# Tuning an antibody against a ferritin-like protein

The starting design was a 223-residue antibody Fv that sat against a mostly helical face of a ferritin-like protein from Erysipelothrix. Every structure and binding outcome here was computed rather than measured.

Target sequence: MNNLYEEMNVFLADQIVLGMKIHNIHWFLKGEGFFPVHEQMDTYYEEAEERIDEVAERLLTIGSKPVGNLAEVLKMTSIKELDQSWKTAKEGFEHLIVDFEHMNRSALRLVELAEAANDPGTADYFTAVSQDLGKNLWMFNAYIRD

Starting design: VH: QVQLQESGPGLVKPSETLSLTCTVSGFPGSVKYVHWVRQAPGKGLEWLGVIARSGLTNYNTPFTSRLTISVDTSKNQFSLKLSSVTAADTAVYYCARVYHFYFDHWGQGTLVTVSS VL: EIVLTQSPDFQSVTPKEKVTITCRASQSYGNFAHWYQQKPDQSPKLLIKHTSELASGIPSRFSGSGSGTDFTLTINSLEAEDAATYYCQQTGKNHETFGQGTKLEIK

This is the structural model for those sequences.
Amino acid sequence: MNNLYEEMNVFLADQIVLGMKIHNIHWFLKGEGFFPVHEQMDTYYEEAEERIDEVAERLLTIGSKPVGNLAEVLKMTSIKELDQSWKTAKEGFEHLIVDFEHMNRSALRLVELAEAANDPGTADYFTAVSQDLGKNLWMFNAYIRD
Amino acid sequence: QVQLQESGPGLVKPSETLSLTCTVSGFPGSVKYVHWVRQAPGKGLEWLGVIARSGLTNYNTPFTSRLTISVDTSKNQFSLKLSSVTAADTAVYYCARVYHFYFDHWGQGTLVTVSS
Amino acid sequence: EIVLTQSPDFQSVTPKEKVTITCRASQSYGNFAHWYQQKPDQSPKLLIKHTSELASGIPSRFSGSGSGTDFTLTINSLEAEDAATYYCQQTGKNHETFGQGTKLEIK
């Protein structure tokens, strides 16, 4: 039970930092394809915000407490922040591929932990998260492919 | 649900400025980018440009000297102005929302005729 | 700029026939090809997104395929209601562009 709560909070911390990285790419975007990719980063950020709230509320629902301040988020996360340099669309998506692969591995581990804790609701949630992350990864890889 | 509707004068004289408004309703805050597309009678779809709610714009190259797209976020309205019009600018004008790289919502379109 | 060229421009077709419309790009743009149907006096309607994904509420007789610079919309068993003009679109790598359109009429 504590291992499930701890790993869910690590996922939450990672998702919060990834949201900031999506904004970084959105703001510092340069080069060809600027407007379509600029538009799409807003969509990915909105999806990240929804996921943050869903994980936090699930932690509350199952009797735990979500991480709720940036100082603790930065201690918990393994997601590395971006610098403030200008980025091409390809560079931006390359960063997101790495991070979304990490998030997908974490989601699949959370399915296993939730099943072991006899919590099918949490397992179902992270199964859906893994499916959504997989769709995003497919689209990111399609963008950077010639 | 999100709805987009174009409005403006149906008739514009040559050399004058065509001016249209796209009004967003339903969940208007969810519409962060509006695209403008036109279609001359019997012809295909022609992308004109896009605006973000922040005011950033991108215009199709042939229109960069004549086209202005703007936003009034307090009214949830996106506007298009095309200056120095000719008969070639007679078209149905659409506004559209992008979602995951495709246009998922289109306005009904408004016909603008350029004639003396 | 990516130029999209559709083929054919026009086709008169018999109900229940298989129809294939092609869209060829001047350069590759990934899987961000989309297809729209437009009936007379109506706004365009999304049929296919991201090359092959059917849009919500679209009948399964419609399908999309392609890669590189060559993309295809297929209608496997044409129905009378499918009389319309069809447009391909690319997004993602450059500003958006549309093909010139393919008009289908029922014989």

Numbering runs sequentially along each chain. Binder residues are labelled VH or VL, and unlabelled residues belong to the target.

VH Lys32, VH Tyr33 and VH His35 faced an acidic stretch formed by Glu39, Asp42 and Glu46. CDR-H2 gathered around Phe35, while CDR-H3 reached Gln40 and its neighbours. The light chain mainly covered the region from Trp138 to Tyr143.

## VH Tyr33His + VH Asn58Glu + VL Asn31Tyr

VH Tyr33 in CDR-H1 hydrogen-bonded to His38 and Asp42, VH Asn58 in CDR-H2 lay against Phe35, and VL Asn31 in CDR-L1 touched Ala142. The mutant was predicted to keep the affinity of the start, which remained the working design.

The histidine retained both hydrogen bonds, suggesting that another polar ring could do the tyrosine's job. VH Glu58 stayed on Phe35, and VL Tyr31 met Tyr143.

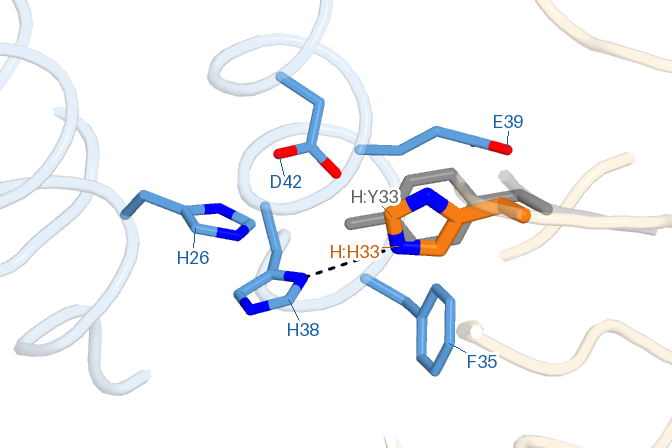
VH Tyr33His near His38 and Asp42, with the old side chain gray, the new one orange and target residues blue. Dashes in these pictures mark polar contacts in a single prediction; only those that persist from model to model count as bonds in the text.

## VL His50Ile

VL His50 in CDR-L2 rested against Trp138 and Met139. Modelling put this mutant about on par with the working design, and it was not kept. Isoleucine touched the same residues, so nonpolar contact may have been enough here.

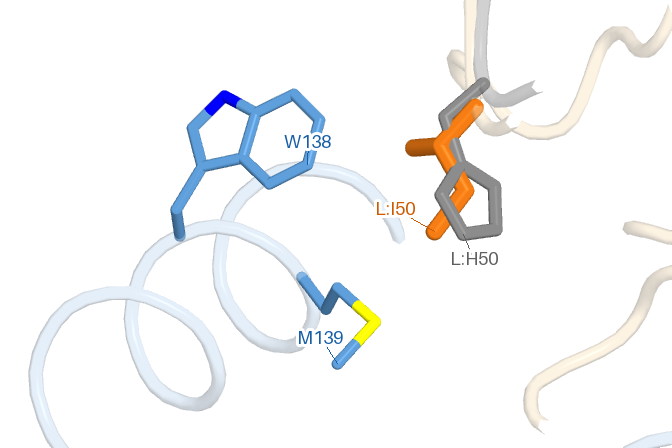
VL His50Ile beside Trp138 and Met139.

## VH Tyr33Met + VH Thr57Val + VH Asn58Arg

VH Tyr33 bonded to His38 and Asp42, while in CDR-H2, VH Thr57 grazed Phe35 and VH Asn58 leaned on it. With the working design as the baseline, these mutations lowered predicted affinity.

No reliable binding pose emerged. Losing the tyrosine's hydrogen bonds is a plausible cause, though the other mutations could have contributed.

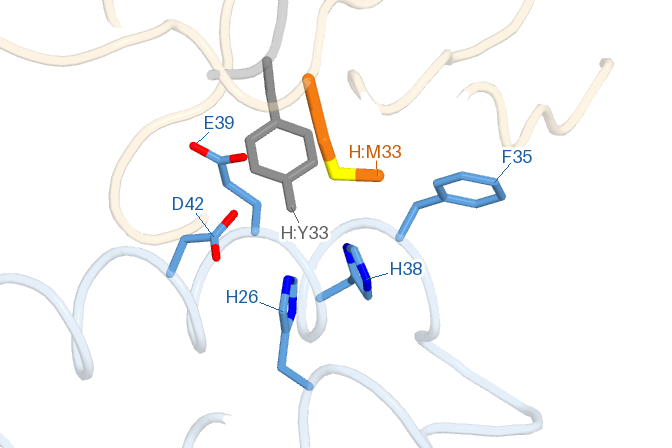
VH Tyr33Met with His38, Glu39 and Asp42.

## VH Lys32Ala + VH Phe101Leu + VL Asn31Asp

VH Lys32 in CDR-H1 formed a salt bridge with Glu46, VH Phe101 in CDR-H3 nestled among Pro36, Gln40 and Met139, and VL Asn31 touched Ala142. The mutant was predicted to lose affinity.

Its placement was uncertain. Removing a positive charge and adding a negative one probably suited this acidic surface poorly, and leucine may have filled less space than the ring.

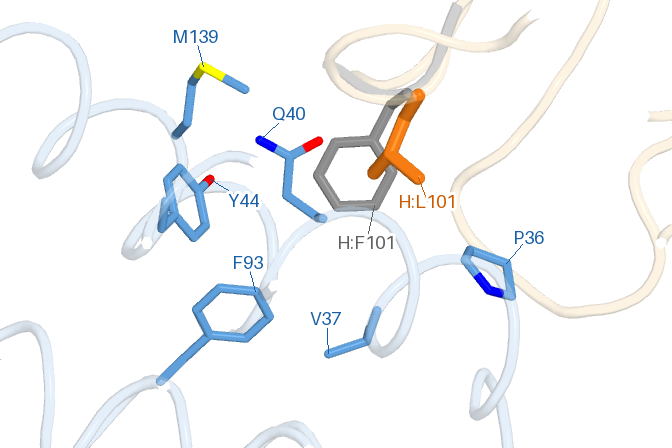
VH Phe101Leu laid onto the earlier design's pose, near Pro36, Gln40 and Met139.

## VL Tyr29Phe + VL Phe32Val + VL Glu96Gln

In CDR-L1, VL Tyr29 had no steady partner and VL Phe32 lay against Tyr143. VL Glu96 in CDR-L3 sat near the similarly charged Glu39. The prediction was a far tighter binder, and this became the working design.

VL Phe29 now reached Tyr143, while VL Val32 only brushed Ala142 and VL Gln96 skimmed Pro36. Elsewhere, VH Lys32 gained a salt bridge to Asp42, VH Phe101 met Tyr143 and VL Thr91 met Pro36, although VL Gly92 lost its backbone hydrogen bond to Tyr143. Relief of charge repulsion and repacking around Tyr143 are both plausible reasons, but neither was isolated.

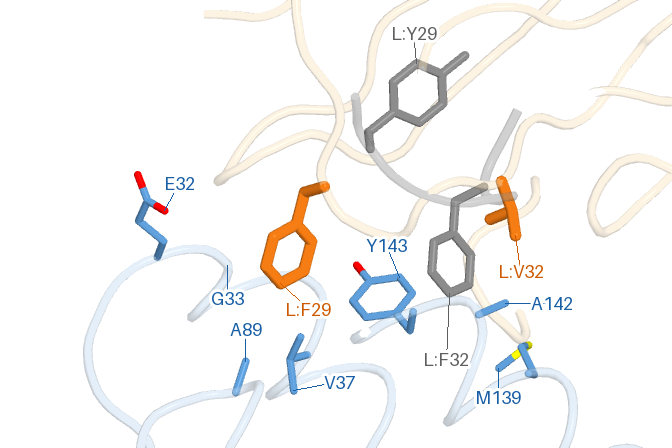
VL Phe32Val + VL Tyr29Phe with Val37, Ala142 and Tyr143.

## VH Tyr33Leu

VH Tyr33 now lay across Phe35, Glu39 and Asp42, hydrogen-bonding to the aspartate. Relative to the working design, leucine sharply lowered predicted affinity.

The pose could not be trusted, but this single mutation pinned the loss on one position. Leucine lacks both the ring and the hydrogen-bond donor that tyrosine and histidine share, so either or both probably mattered.

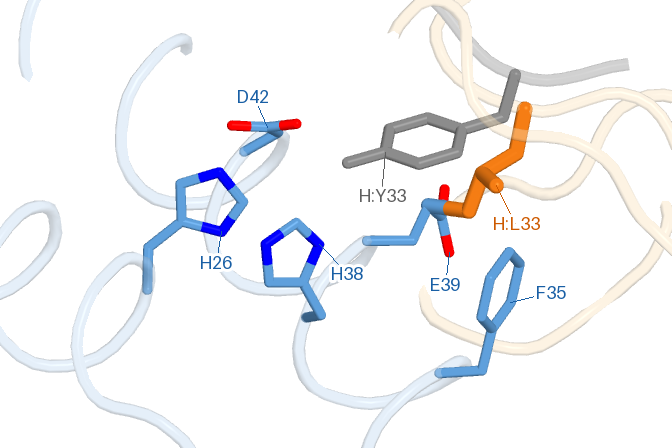
VH Tyr33Leu with Phe35, Glu39 and Asp42.

## VL Asn94Leu

VL Asn94 in CDR-L3 hydrogen-bonded to the backbone of Phe34 and Phe35. The mutant was expected to match the working design's affinity and was not adopted.

Leucine found no lasting contact, and VH Lys32 lost its Asp42 salt bridge while settling against Glu46. The asparagine's bonds apparently added little net benefit.

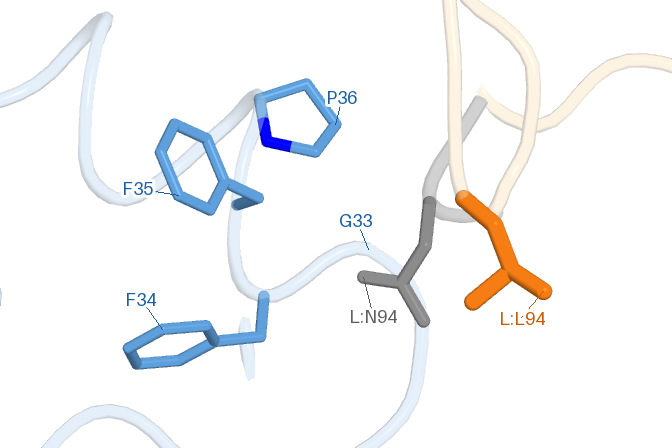
VL Asn94Leu near Phe34, Phe35 and Pro36.

## VH Leu56Trp + VH Phe101Ser + VL Lys93Gln

VH Leu56 in CDR-H2 touched Phe34 and Phe35, and VH Phe101 sat among Pro36, Val37, Gln40, Met139 and Tyr143. VL Lys93 in CDR-L3 made a salt bridge to Glu32 and a backbone hydrogen bond to Gly33. Modelling pointed to a far looser binder.

No dependable pose was found. Small, polar serine probably left a largely hydrophobic pocket unfilled, though the lost charge or bulky tryptophan could also have hurt.

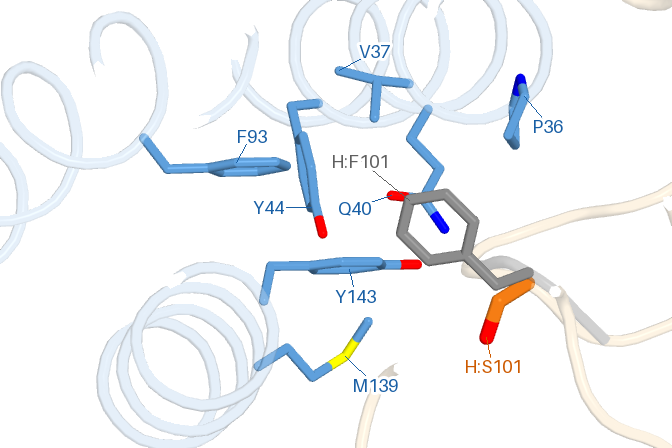
VH Phe101Ser among Pro36, Val37, Met139 and Tyr143.

## VH Tyr33Asn + VH Val50Ser + VH His100Thr

VH Tyr33 bonded to Asp42, and VH Val50 in CDR-H2 touched Phe35. VH His100 in CDR-H3 hydrogen-bonded to Gln40 and Glu47 and lay against Thr43 and Tyr44. Compared with the working design, predicted affinity fell steeply.

VH Thr100 held only Gln40, VH Asn33 touched only Glu39, and VH Ser50 left Phe35. VH Lys32 also lost its salt bridges. The shorter side chains seemed unable to sustain the polar network along this helix.

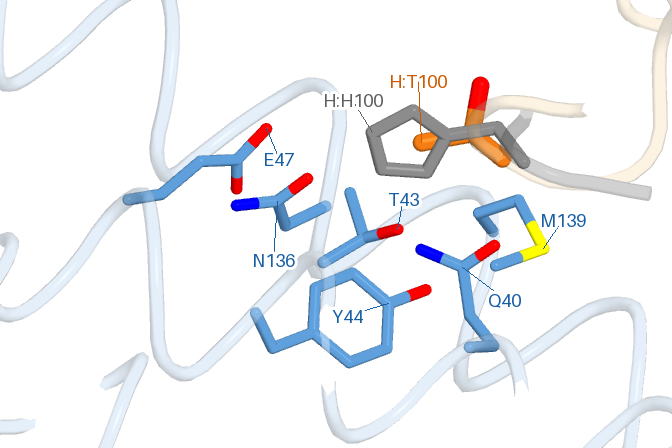
VH His100Thr with Gln40, Thr43, Tyr44 and Glu47.

## VH His35Ala + VL Lys93Thr

VH His35 in CDR-H1 hydrogen-bonded to Glu39, and VL Lys93 paired with Glu32. The mutant was predicted to suffer a large loss of affinity.

It could not be placed reliably. Each mutation removed the partner of a target carboxylate, which may explain the loss without showing which mattered more.

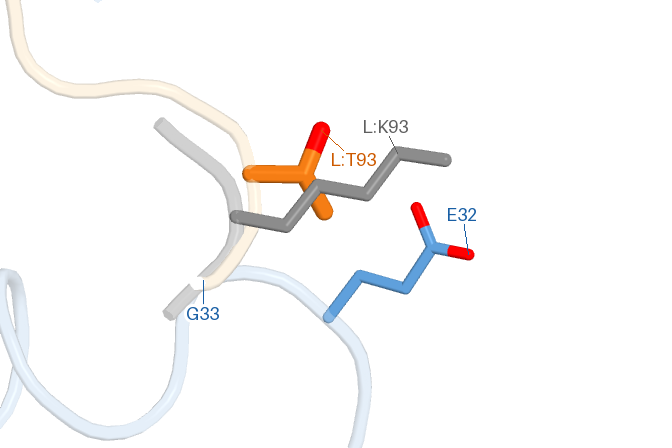
VL Lys93Thr beside Glu32 and Gly33.

## VH Val50Tyr + VH Phe101Ser

VH Val50 touched Phe35, and VH Phe101 filled the pocket between Pro36 and Tyr143. The computed outcome was a much looser binder.

The pose was again unresolved. A second large loss involving this serine strengthened the case for the ring, although tyrosine might also have crowded Phe35.

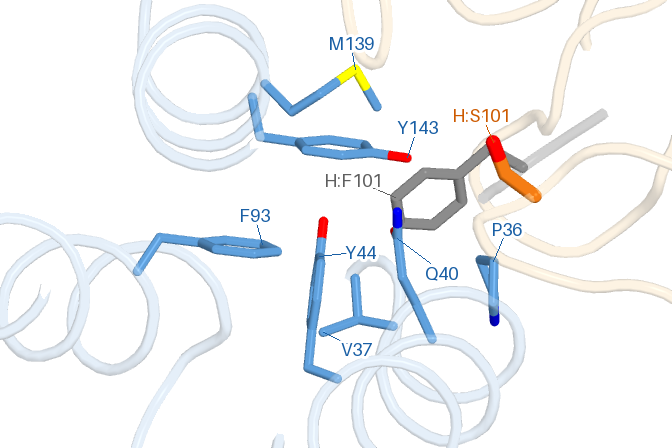
VH Phe101Ser with Pro36, Gln40, Phe93 and Tyr143.

## VH Ser30Gly + VH Val98Ile

VH Ser30 in CDR-H1 made no consistent contact, and VH Val98 in CDR-H3 only grazed Glu39. With the working design as the baseline, the pair raised predicted affinity, and both mutations were carried forward.

The contacts were unchanged and do not explain the gain. An effect on loop shape or internal packing is possible.

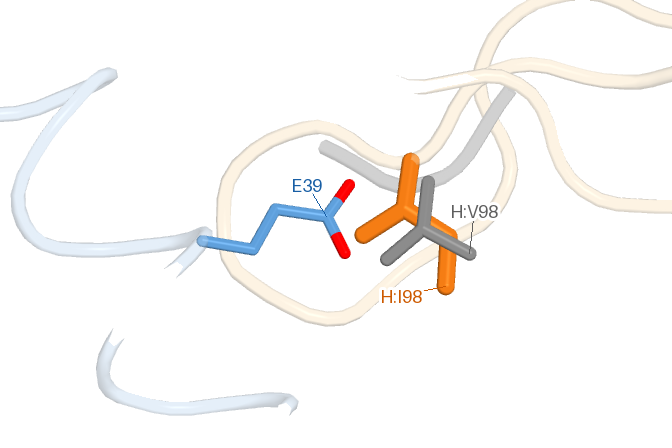
VH Val98Ile near Glu39.

## VH Thr57Glu + VH Phe101Leu + VL Gly30Glu

VH Thr57 brushed Phe35, and VH Phe101 contacted Pro36, Gln40 and Phe93. VL Gly30 in CDR-L1 just reached Ala142 and Tyr143. The mutant was predicted to bind less tightly than the working design.

VH Glu57 stayed peripheral, and VL Glu30 met Tyr143. The leucine reached Tyr143 but not Phe93, and both it and VH His100 lost their backbone bonds to Gln40. A less well seated CDR-H3 may have outweighed new packing around Phe35 and Glu39.

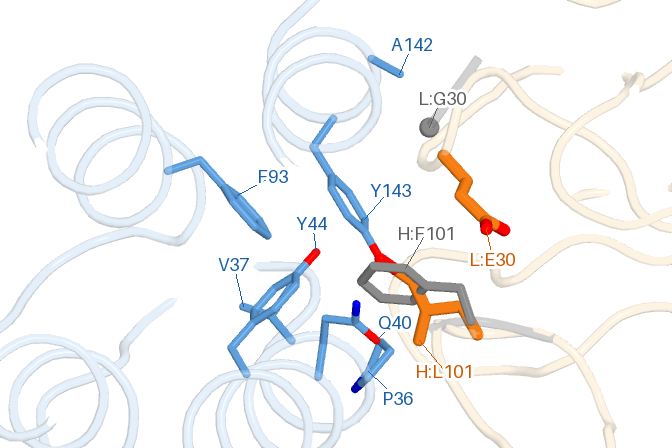
VH Phe101Leu + VL Gly30Glu with Gln40, Phe93 and Tyr143.

## VL Gly30Ile

Lacking a side chain, VL Gly30 offered Ala142 and Tyr143 very little surface. The mutant was modelled as a tighter binder and became the working design.

Isoleucine settled against Tyr143, as did VL Val32, and VL Asn31 gained hydrogen bonds to that tyrosine's backbone. The branched hydrophobic side chain probably helped seat the whole loop, outweighing contacts lost from VH His100 to Thr43 and from VL Asn94 to Phe35.

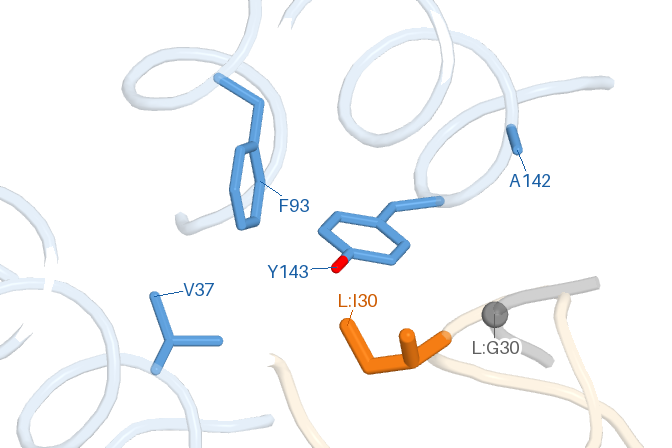
VL Gly30Ile with Val37, Phe93, Ala142 and Tyr143.

## VH Phe101Tyr + VL Asn94Asp + VL Gln96Glu

VH Phe101 touched Pro36, Gln40, Phe93 and Tyr143, while VL Asn94 and VL Gln96 both skimmed Pro36. Against the working design, these mutations lowered predicted affinity.

The tyrosine contacted only Gln40 and Met139, neither new carboxylate found a steady partner, and VH His100 lost its backbone bond to Gln40. The hydroxyl may have fitted the pocket poorly, and the acidic target may have repelled the added charges.

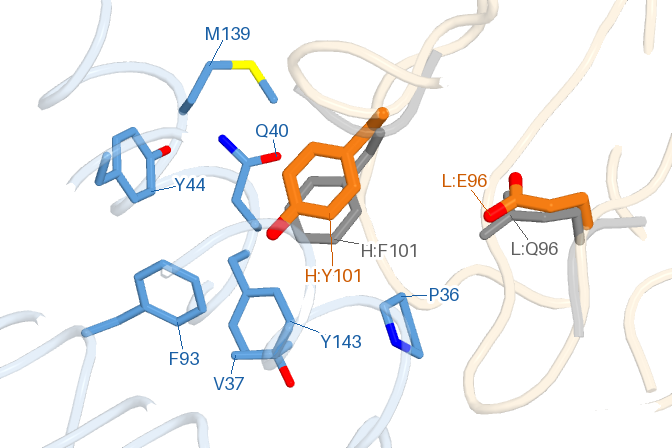
VH Phe101Tyr + VL Gln96Glu with Pro36, Gln40 and Met139.

## VH Leu56Phe + VH Phe101Leu + VL Ile30Asn

VH Leu56 rested on Phe35, VH Phe101 occupied its pocket, and VL Ile30 lay against Tyr143. The mutant was predicted to lose a great deal of affinity.

VH Phe56 added contact with Phe34, but VH Leu101 let go of Gln40 and Phe93. VL Asn30 still touched Tyr143, yet the backbone bonds from VL Asn31 to Tyr143 and from VH His100 to Gln40 disappeared. Two loops appear to have been unsettled at once.

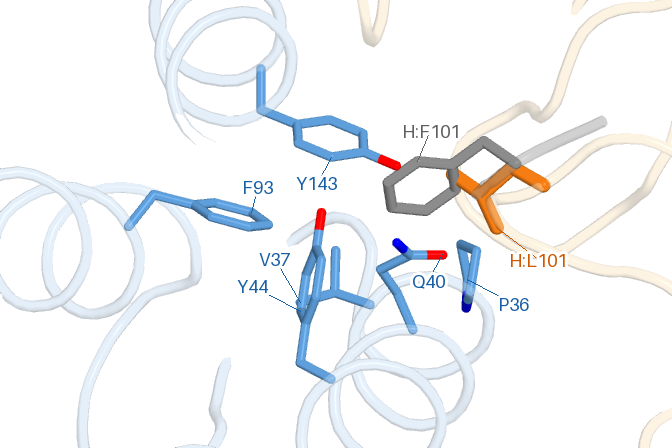
VH Phe101Leu with Pro36, Gln40, Phe93 and Tyr143.

## The final design

The best design combined VH Ser30Gly + VH Val98Ile with VL Tyr29Phe + VL Gly30Ile + VL Phe32Val + VL Glu96Gln. It was predicted to bind far better than the start, with a confidently modelled interface.

Final sequence: VH: QVQLQESGPGLVKPSETLSLTCTVSGFPGGVKYVHWVRQAPGKGLEWLGVIARSGLTNYNTPFTSRLTISVDTSKNQFSLKLSSVTAADTAVYYCARIYHFYFDHWGQGTLVTVSS VL: EIVLTQSPDFQSVTPKEKVTITCRASQSFINVAHWYQQKPDQSPKLLIKHTSELASGIPSRFSGSGSGTDFTLTINSLEAEDAATYYCQQTGKNHQTFGQGTKLEIK

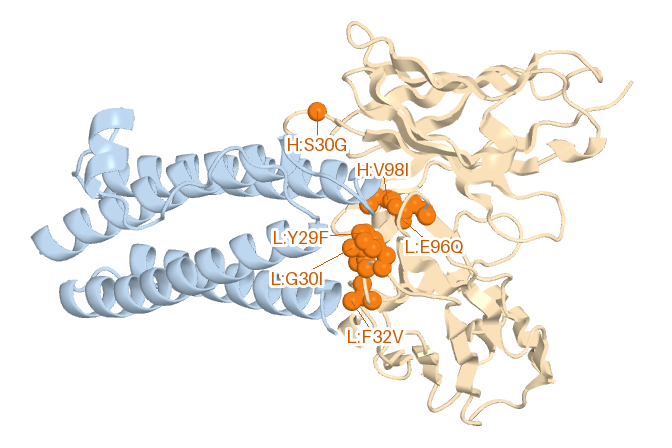
The final complex, with the target pale blue, the binder pale orange and side chains that differ from the start as orange spheres.

## What this target wants

Along the acidic stretch, the predictions favored positive charges and hydrogen-bond donors: VH Lys32 for Asp42 and Glu46, VH His35 for Glu39, VH His100 for Gln40 and Glu47, and VL Lys93 for Glu32. The clearest single case was VH Tyr33, where a hydrogen-bonding ring suited Asp42.

Around Pro36, Phe93 and Tyr143, they favored hydrophobic packing from VH Phe101, VL Ile30 and VL Val32. Every mutant that replaced VH Phe101 fared worse, though always alongside other mutations. VL His50 and VL Asn94 each tolerated a hydrophobic replacement.

The predictions argued against an aliphatic residue in place of VH Tyr33 and, less directly, against stripping the target's carboxylates of their partners or returning a negative charge to VL position 96.